The target was a transposase from Bacillota, possibly a single domain of that protein.

Target sequence: MAKYSPEFKLHVVNEYLQGTLGYRLLAKKYQMSSPSPIKDWVRQYDQNGKSGLEPKENQGYTGEFKLNVLNSMKAPGASYSQTAIHFGISETGTIANWNAILLKEGGRGII

Starting nanobody, numbered sequentially along the chain: QVQLQESGGGLVQAGGSLRLSCAASGNDQGLGLMGWYRQAPGKEREFVAAIDKNGDPLYADSVKGRFTISRDNAKNTVYLQMNSLKPEDTAVYYCASGALQYWGQGTQVTVSS

Predicted complex (target, then binder):
Amino acid sequence: MAKYSPEFKLHVVNEYLQGTLGYRLLAKKYQMSSPSPIKDWVRQYDQNGKSGLEPKENQGYTGEFKLNVLNSMKAPGASYSQTAIHFGISETGTIANWNAILLKEGGRGII
Amino acid sequence: QVQLQESGGGLVQAGGSLRLSCAASGNDQGLGLMGWYRQAPGKEREFVAAIDKNGDPLYADSVKGRFTISRDNAKNTVYLQMNSLKPEDTAVYYCASGALQYWGQGTQVTVSS
């Protein structure tokens, strides 16, 4: 099952907000089998802002919490698995993703 | 059951500035995305700007660099600061909320040359 990127979701939501195409025509334009995902993205954007279009694994954590987790990774011998256990994070991929964003964009990208 | 009330419209000379306000009231589960649209006579309503729950803005290309959208969540109010106004900015400006479910009555902005 293919997943849509947050950037693509935001692009489609922005196009909906321009007011020229409704959900059905937007679904047709982007060769989607149903308008339901677009309706969901608009609702998610309305309810949670831009971050509501991100994968669920990245939602619900504060920027402060994420930075605390990444700062703990500076310790000698730290690992994603040990860090995930310590902070109660169920998936080590979550921390790896935060670390990759930090390396590319600095603290701004994490918050 | 959200009510939106715009204010701040009026007549201004080209190059001037205006600040629009949109106050929201009524039952809500928390206001989310809020935005401004405009409609000139004989034209279709067009998007101007929006701001999400977290304060991240979105602008139409025609207003970038001239207009600034902001919000005050404690007052449930969104603002549109319009600078460097041009005659083509003349329109009725509408506030919208709830993914375009709720709309204000509109406020007239007229920019004279």

All structures, and all judgments of whether a substitution strengthened, weakened or maintained binding, came from computation rather than measurement.

## Variant 1: G32L

Gly32, in CDR1 of the nanobody, made only marginal contact with target Asp46. Its replacement by leucine was disfavored by the calculation. No reliable binding pose emerged, so new contacts could not be assigned. Glycine takes up little room and permits unusual backbone angles, and the loop may have depended on either property.

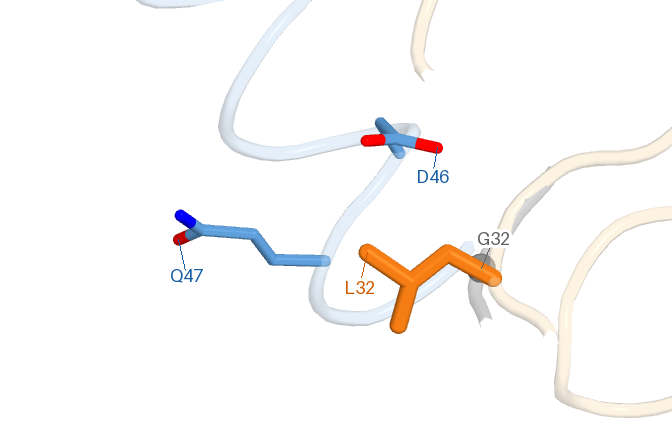
G32L overlaid on the earlier design's pose near target Asp46 and Gln47, with the old side chain in gray, the new one in orange and target residues in blue. Throughout, dashed lines are the polar contacts of just the one model drawn; only those that persist from model to model count as bonds in the text.

## Variant 2: G32N

The same glycine, at the edge of target Asp46, was changed to asparagine. This variant ranked far worse than the starting design, and its placement on the target was uncertain. A polar side chain thus served no better than a hydrophobic one, suggesting that the difficulty lay in losing glycine.

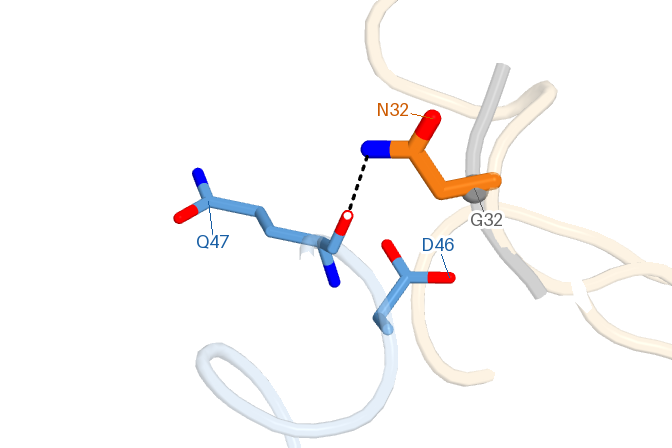
G32N with target Asp46 and Gln47.

## Variant 3: D52Y

In CDR2, Asp52 lay against target Tyr45 and Gly49 and hydrogen-bonded to the backbone of target Lys50. Tyrosine here was predicted to destabilize the complex greatly, and no dependable pose was obtained. A short carboxylate is well suited to accepting a hydrogen bond from a backbone amide, an arrangement that tyrosine probably could not reproduce.

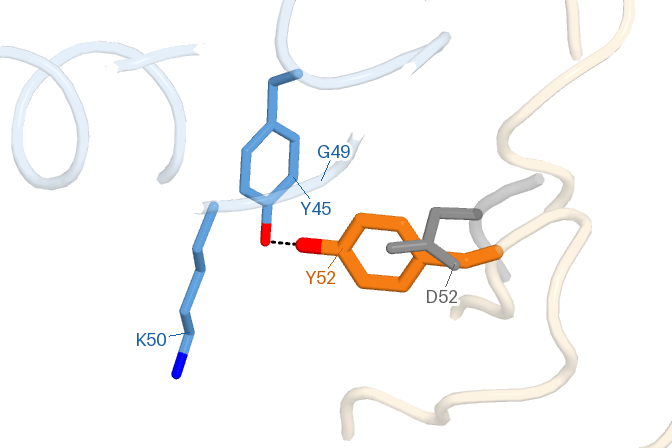
D52Y with target Tyr45, Gly49 and Lys50.

## Variant 4: A99V

Ala99, in CDR3, rested against target Asp46. Substitution with valine was computed to be favorable, and this variant became the current lead. Val99 kept the Asp46 contact and also reached target Tyr16 and Val42. Elsewhere, nanobody Phe47 gained packing against target Leu17, and nanobody Leu58 against target Tyr45. The two added methyl groups probably filled a largely hydrophobic space that alanine had left open, allowing a closer overall fit.

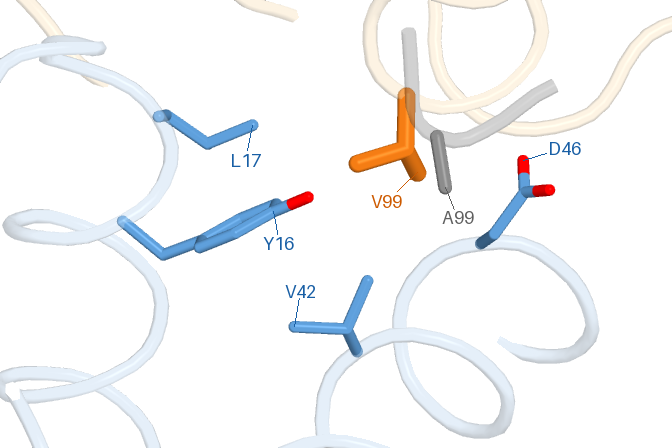
A99V with target Tyr16, Leu17, Val42 and Asp46.

## Variant 5: A50Y

Ala50, in CDR2, only grazed target Leu17. With tyrosine in its place, the design ranked worse than the current lead. Tyr50 hydrogen-bonded to target Asn14 and packed against Asn14, Leu17 and Tyr45, but the contacts of nanobody Phe47 with target Leu17 and of nanobody Leu58 with target Tyr45 disappeared. The large ring appeared to make its own contacts at the expense of its neighbors' packing.

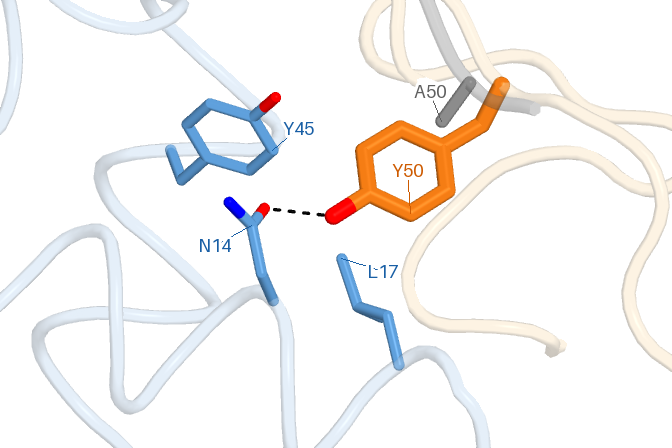
A50Y with target Asn14, Leu17 and Tyr45.

## Variant 6: D52K

Lysine replaced nanobody Asp52, which contacted target Tyr45 and Gly49 and bonded to the Lys50 backbone. The predicted effect was strongly negative, and the binding mode was left unresolved. A lysine side chain cannot accept a hydrogen bond, so the backbone interaction was presumably lost. Positive charge close to target Lys50 may have added to the cost.

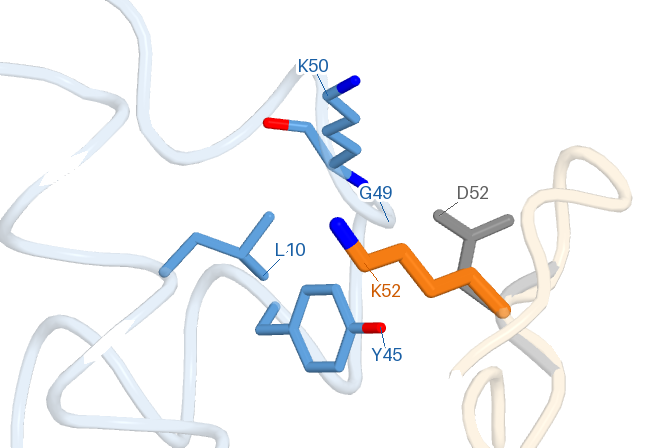
D52K overlaid on the earlier design's pose, with target Leu10, Tyr45, Gly49 and Lys50.

## Variant 7: L58W

In the current lead, Leu58 of CDR2 packed against target Asn14 and Tyr45. The calculation heavily disfavored tryptophan at this position and gave no trustworthy pose. Although both residues are hydrophobic, the broad, rigid indole may not have fitted a site that matched the shape of leucine.

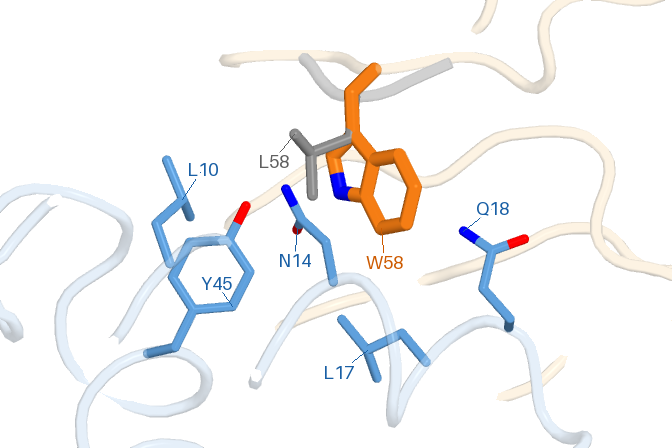
L58W with target Leu10, Asn14, Leu17, Gln18 and Tyr45.

## Variant 8: L58D

The same leucine, in contact with target Asn14 and Tyr45, was exchanged for aspartate. This was computed to be highly unfavorable, and the nanobody could not be placed with confidence. A charged group is costly to bury and would be a poor partner for the tyrosine ring. Together with L58W, the result suggested a need for both moderate size and nonpolar character.

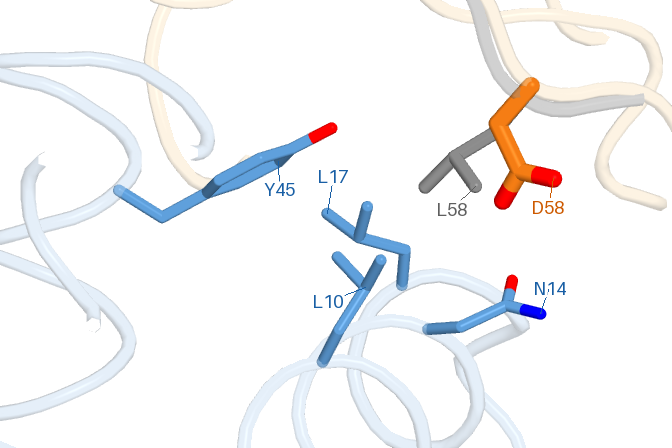
L58D overlaid on the earlier design's pose, with target Leu10, Asn14, Leu17 and Tyr45.

## Variant 9: D52N

Nanobody Asp52, with its hydrogen bond to the target Lys50 backbone and its packing against Tyr45 and Gly49, was converted to asparagine. The variant ranked far below the current lead and lacked a well-defined pose. Because asparagine is nearly the same size as aspartate, bulk alone could not account for the sensitivity of this position. All three replacements pointed to the carboxylate itself, through its charge or its strength as a hydrogen-bond acceptor.

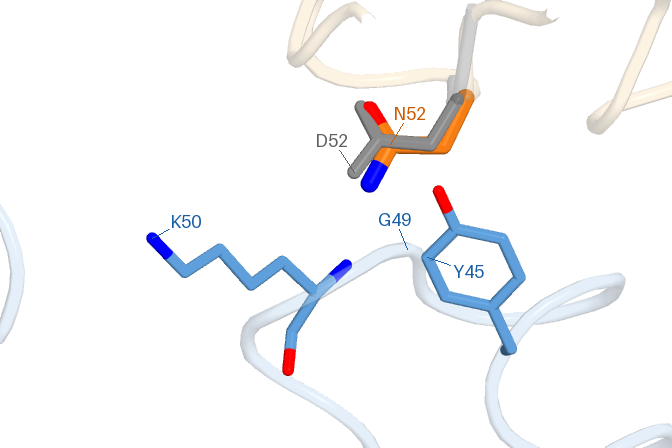
D52N overlaid on the earlier design's pose, with target Tyr45, Gly49 and Lys50.

## Variant 10: G32H

Histidine was introduced at nanobody Gly32, which still made only slight contact with target Asp46. A large destabilization of the complex was predicted, again without a reliable pose. The glycine's minimal contact did not explain why three chemically different replacements were all disfavored. One possibility was that it shaped CDR1 so that the adjacent Leu33 could form its backbone hydrogen bonds with target Asp46.

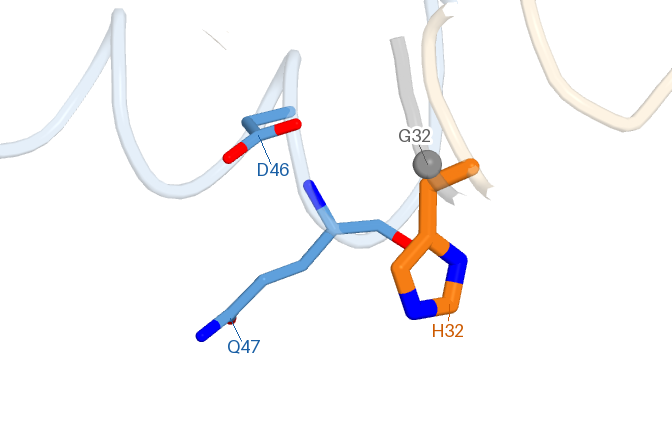
G32H with target Asp46 and Gln47.

## Variant 11: A50V

Nanobody Ala50, at the fringe of target Leu17, was replaced by valine. The calculation favored this substitution, and the variant, carrying A50V/A99V, became the current lead. Val50 touched target Leu17 and Tyr45 only lightly. Nanobody Lys53 gained packing against target Gln47, while nanobody Leu33 lost its packing against target Leu17. These contacts did not clearly explain the gain, although valine may have filled a small gap without the crowding attributed to tyrosine.

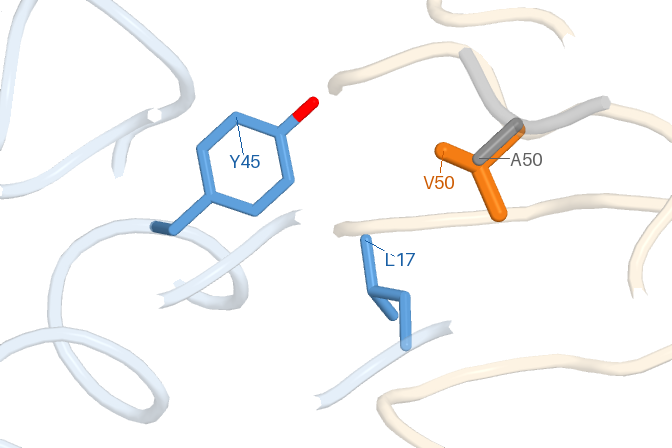
A50V with target Leu17 and Tyr45.

## Variant 12: L100F

Leu100, in CDR3, only brushed target Tyr16 in the current lead. Phenylalanine at this position ranked better, making A50V/A99V/L100F the current lead. Phe100 packed against both Tyr16 and Leu17 of the target, although the contact between nanobody Lys53 and target Gln47 was reduced by the loss of its packing. The wider aromatic ring probably covered this hydrophobic pair more fully than leucine had.

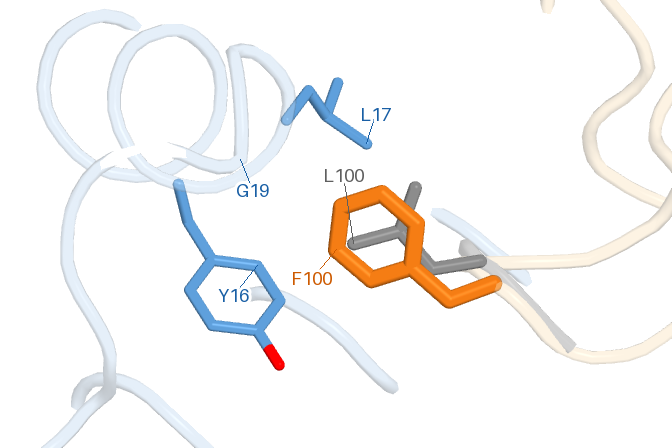
L100F with target Tyr16, Leu17 and Gly19.

## Variant 13: L33R

Leu33, in CDR1, packed against target Tyr45 and Asp46, and its backbone hydrogen-bonded to both the backbone and the side chain of Asp46. For arginine, the predicted effect was severely negative, and no convincing pose was found. Although arginine could in principle pair with Asp46, its long, charged side chain probably disturbed the packing that held those hydrogen bonds in position.

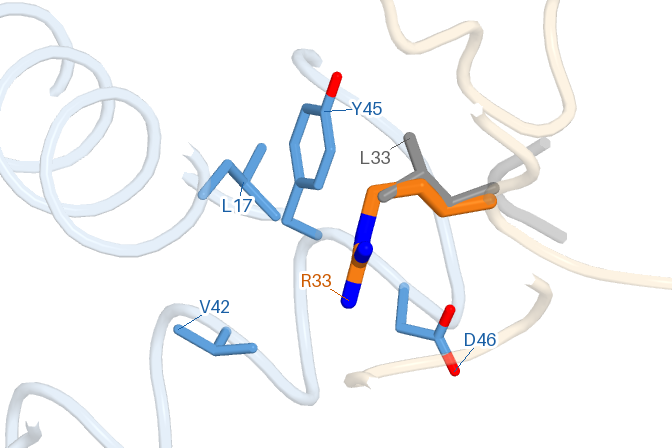
L33R with target Leu17, Val42, Tyr45 and Asp46.

## Variant 14: F100R

Nanobody Phe100, which covered target Tyr16 and Leu17, was changed to arginine. The substitution was computed to be unfavorable. Arg100 packed against Tyr16 and hydrogen-bonded to its backbone and side chain, and nanobody Asp56 gained packing against target Lys50. However, position 100 no longer packed against Leu17. The new polar interactions, which must compete with water, apparently did not repay the lost hydrophobic coverage.

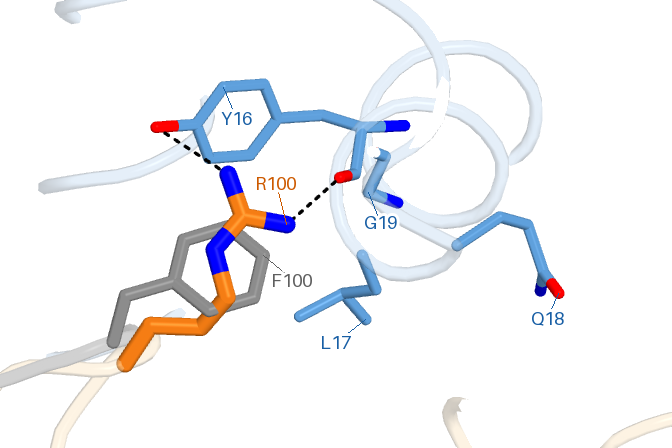
F100R with target Tyr16, Leu17, Gln18 and Gly19.

## Variant 15: D56N

Asp56, in CDR2, made glancing contact with target Tyr45 and Lys50. The asparagine variant ranked about level with the current lead and was not carried forward. Asn56 retained the same light contacts. Unlike the carboxylate at position 52, this one appeared to contribute little, despite its proximity to the target lysine.

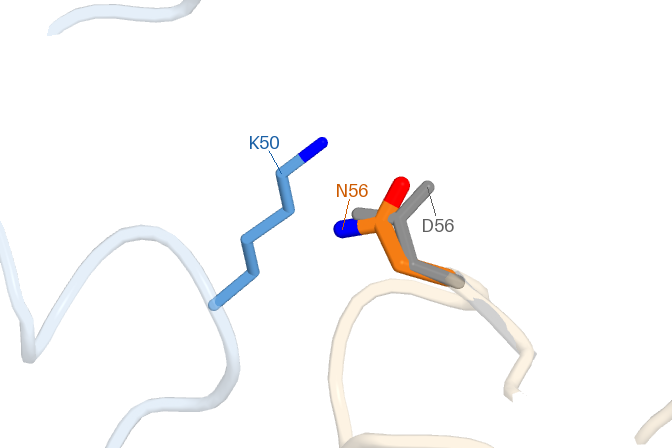
D56N with target Lys50.

## Variant 16: G98W

Gly98, in CDR3, was only just in contact with target Asp46. Tryptophan here was strongly disfavored by the calculation. Trp98 packed against target Leu17 and Asp46, but the neighboring Val99 lost the packing against Leu17 that it had in the current lead. The indole may have crowded an already fitted surface, or the loop may have needed the flexibility of glycine.

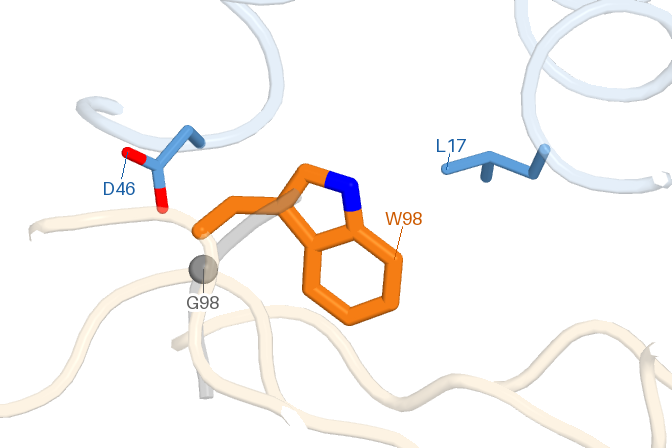
G98W with target Leu17 and Asp46.

## Variant 17: Q101L

Gln101, in CDR3, had no persistent contact with the target. Replacing it with leucine left the predicted stability of the complex essentially unchanged, and the current lead was retained. Leu101 likewise made no lasting contact, so its added hydrophobicity presumably had nothing on the target to act on.

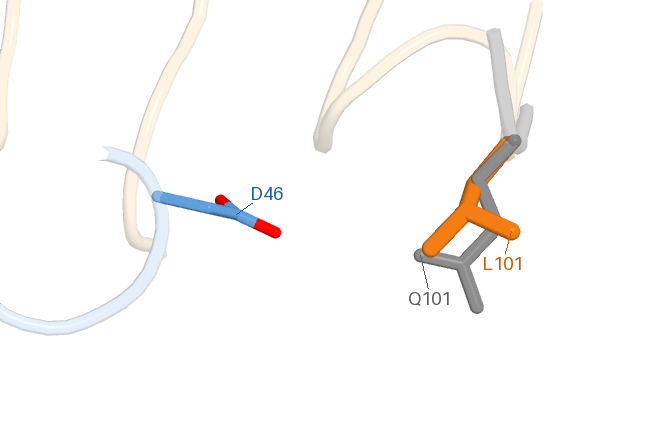
Q101L with target Asp46.

## Final design and preferences of the target

The best design carried A50V/A99V/L100F. It ranked far better than the starting nanobody, and its interface was predicted with confidence.

Final sequence: QVQLQESGGGLVQAGGSLRLSCAASGNDQGLGLMGWYRQAPGKEREFVAVIDKNGDPLYADSVKGRFTISRDNAKNTVYLQMNSLKPEDTAVYYCASGVFQYWGQGTQVTVSS

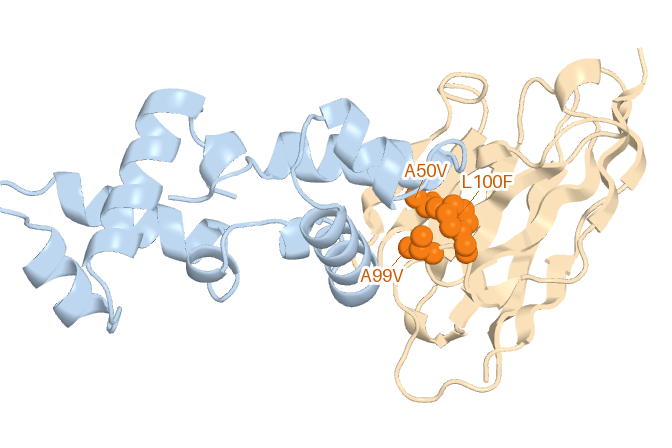
The final complex, with the target in pale blue, the nanobody in pale orange and side chains that differ from the start as orange spheres.

The predictions favored nonpolar coverage of target Tyr16, Leu17 and Val42. This was best supplied by a small, branched side chain at nanobody position 99 and an aromatic ring at 100, with framework Phe47 lying against target Leu17 and Gln18. Around target Tyr45, they favored keeping leucine at nanobody positions 33 and 58, with a compact valine at 50.

Polar recognition in the model relied mainly on the target's backbone. Nanobody Tyr37 bonded to it at Leu17, Leu33 at Asp46, Lys53 at Gln47, Asn54 at Asn48 and Asp52 at Lys50. Of these nanobody residues, only Leu33 and Asp52 were varied, and neither tolerated the replacements tried, even asparagine for aspartate.

The predictions argued against replacing the nanobody's glycines at 32 and 98, placing large rings at 50 or 58, and introducing charge at 33, 58 or 100. Positions 56 and 101 were indifferent to the single substitution tested at each. Overall, modest enlargement of nonpolar side chains was favored, whereas new contacts that came at the cost of established hydrophobic packing were generally disfavored.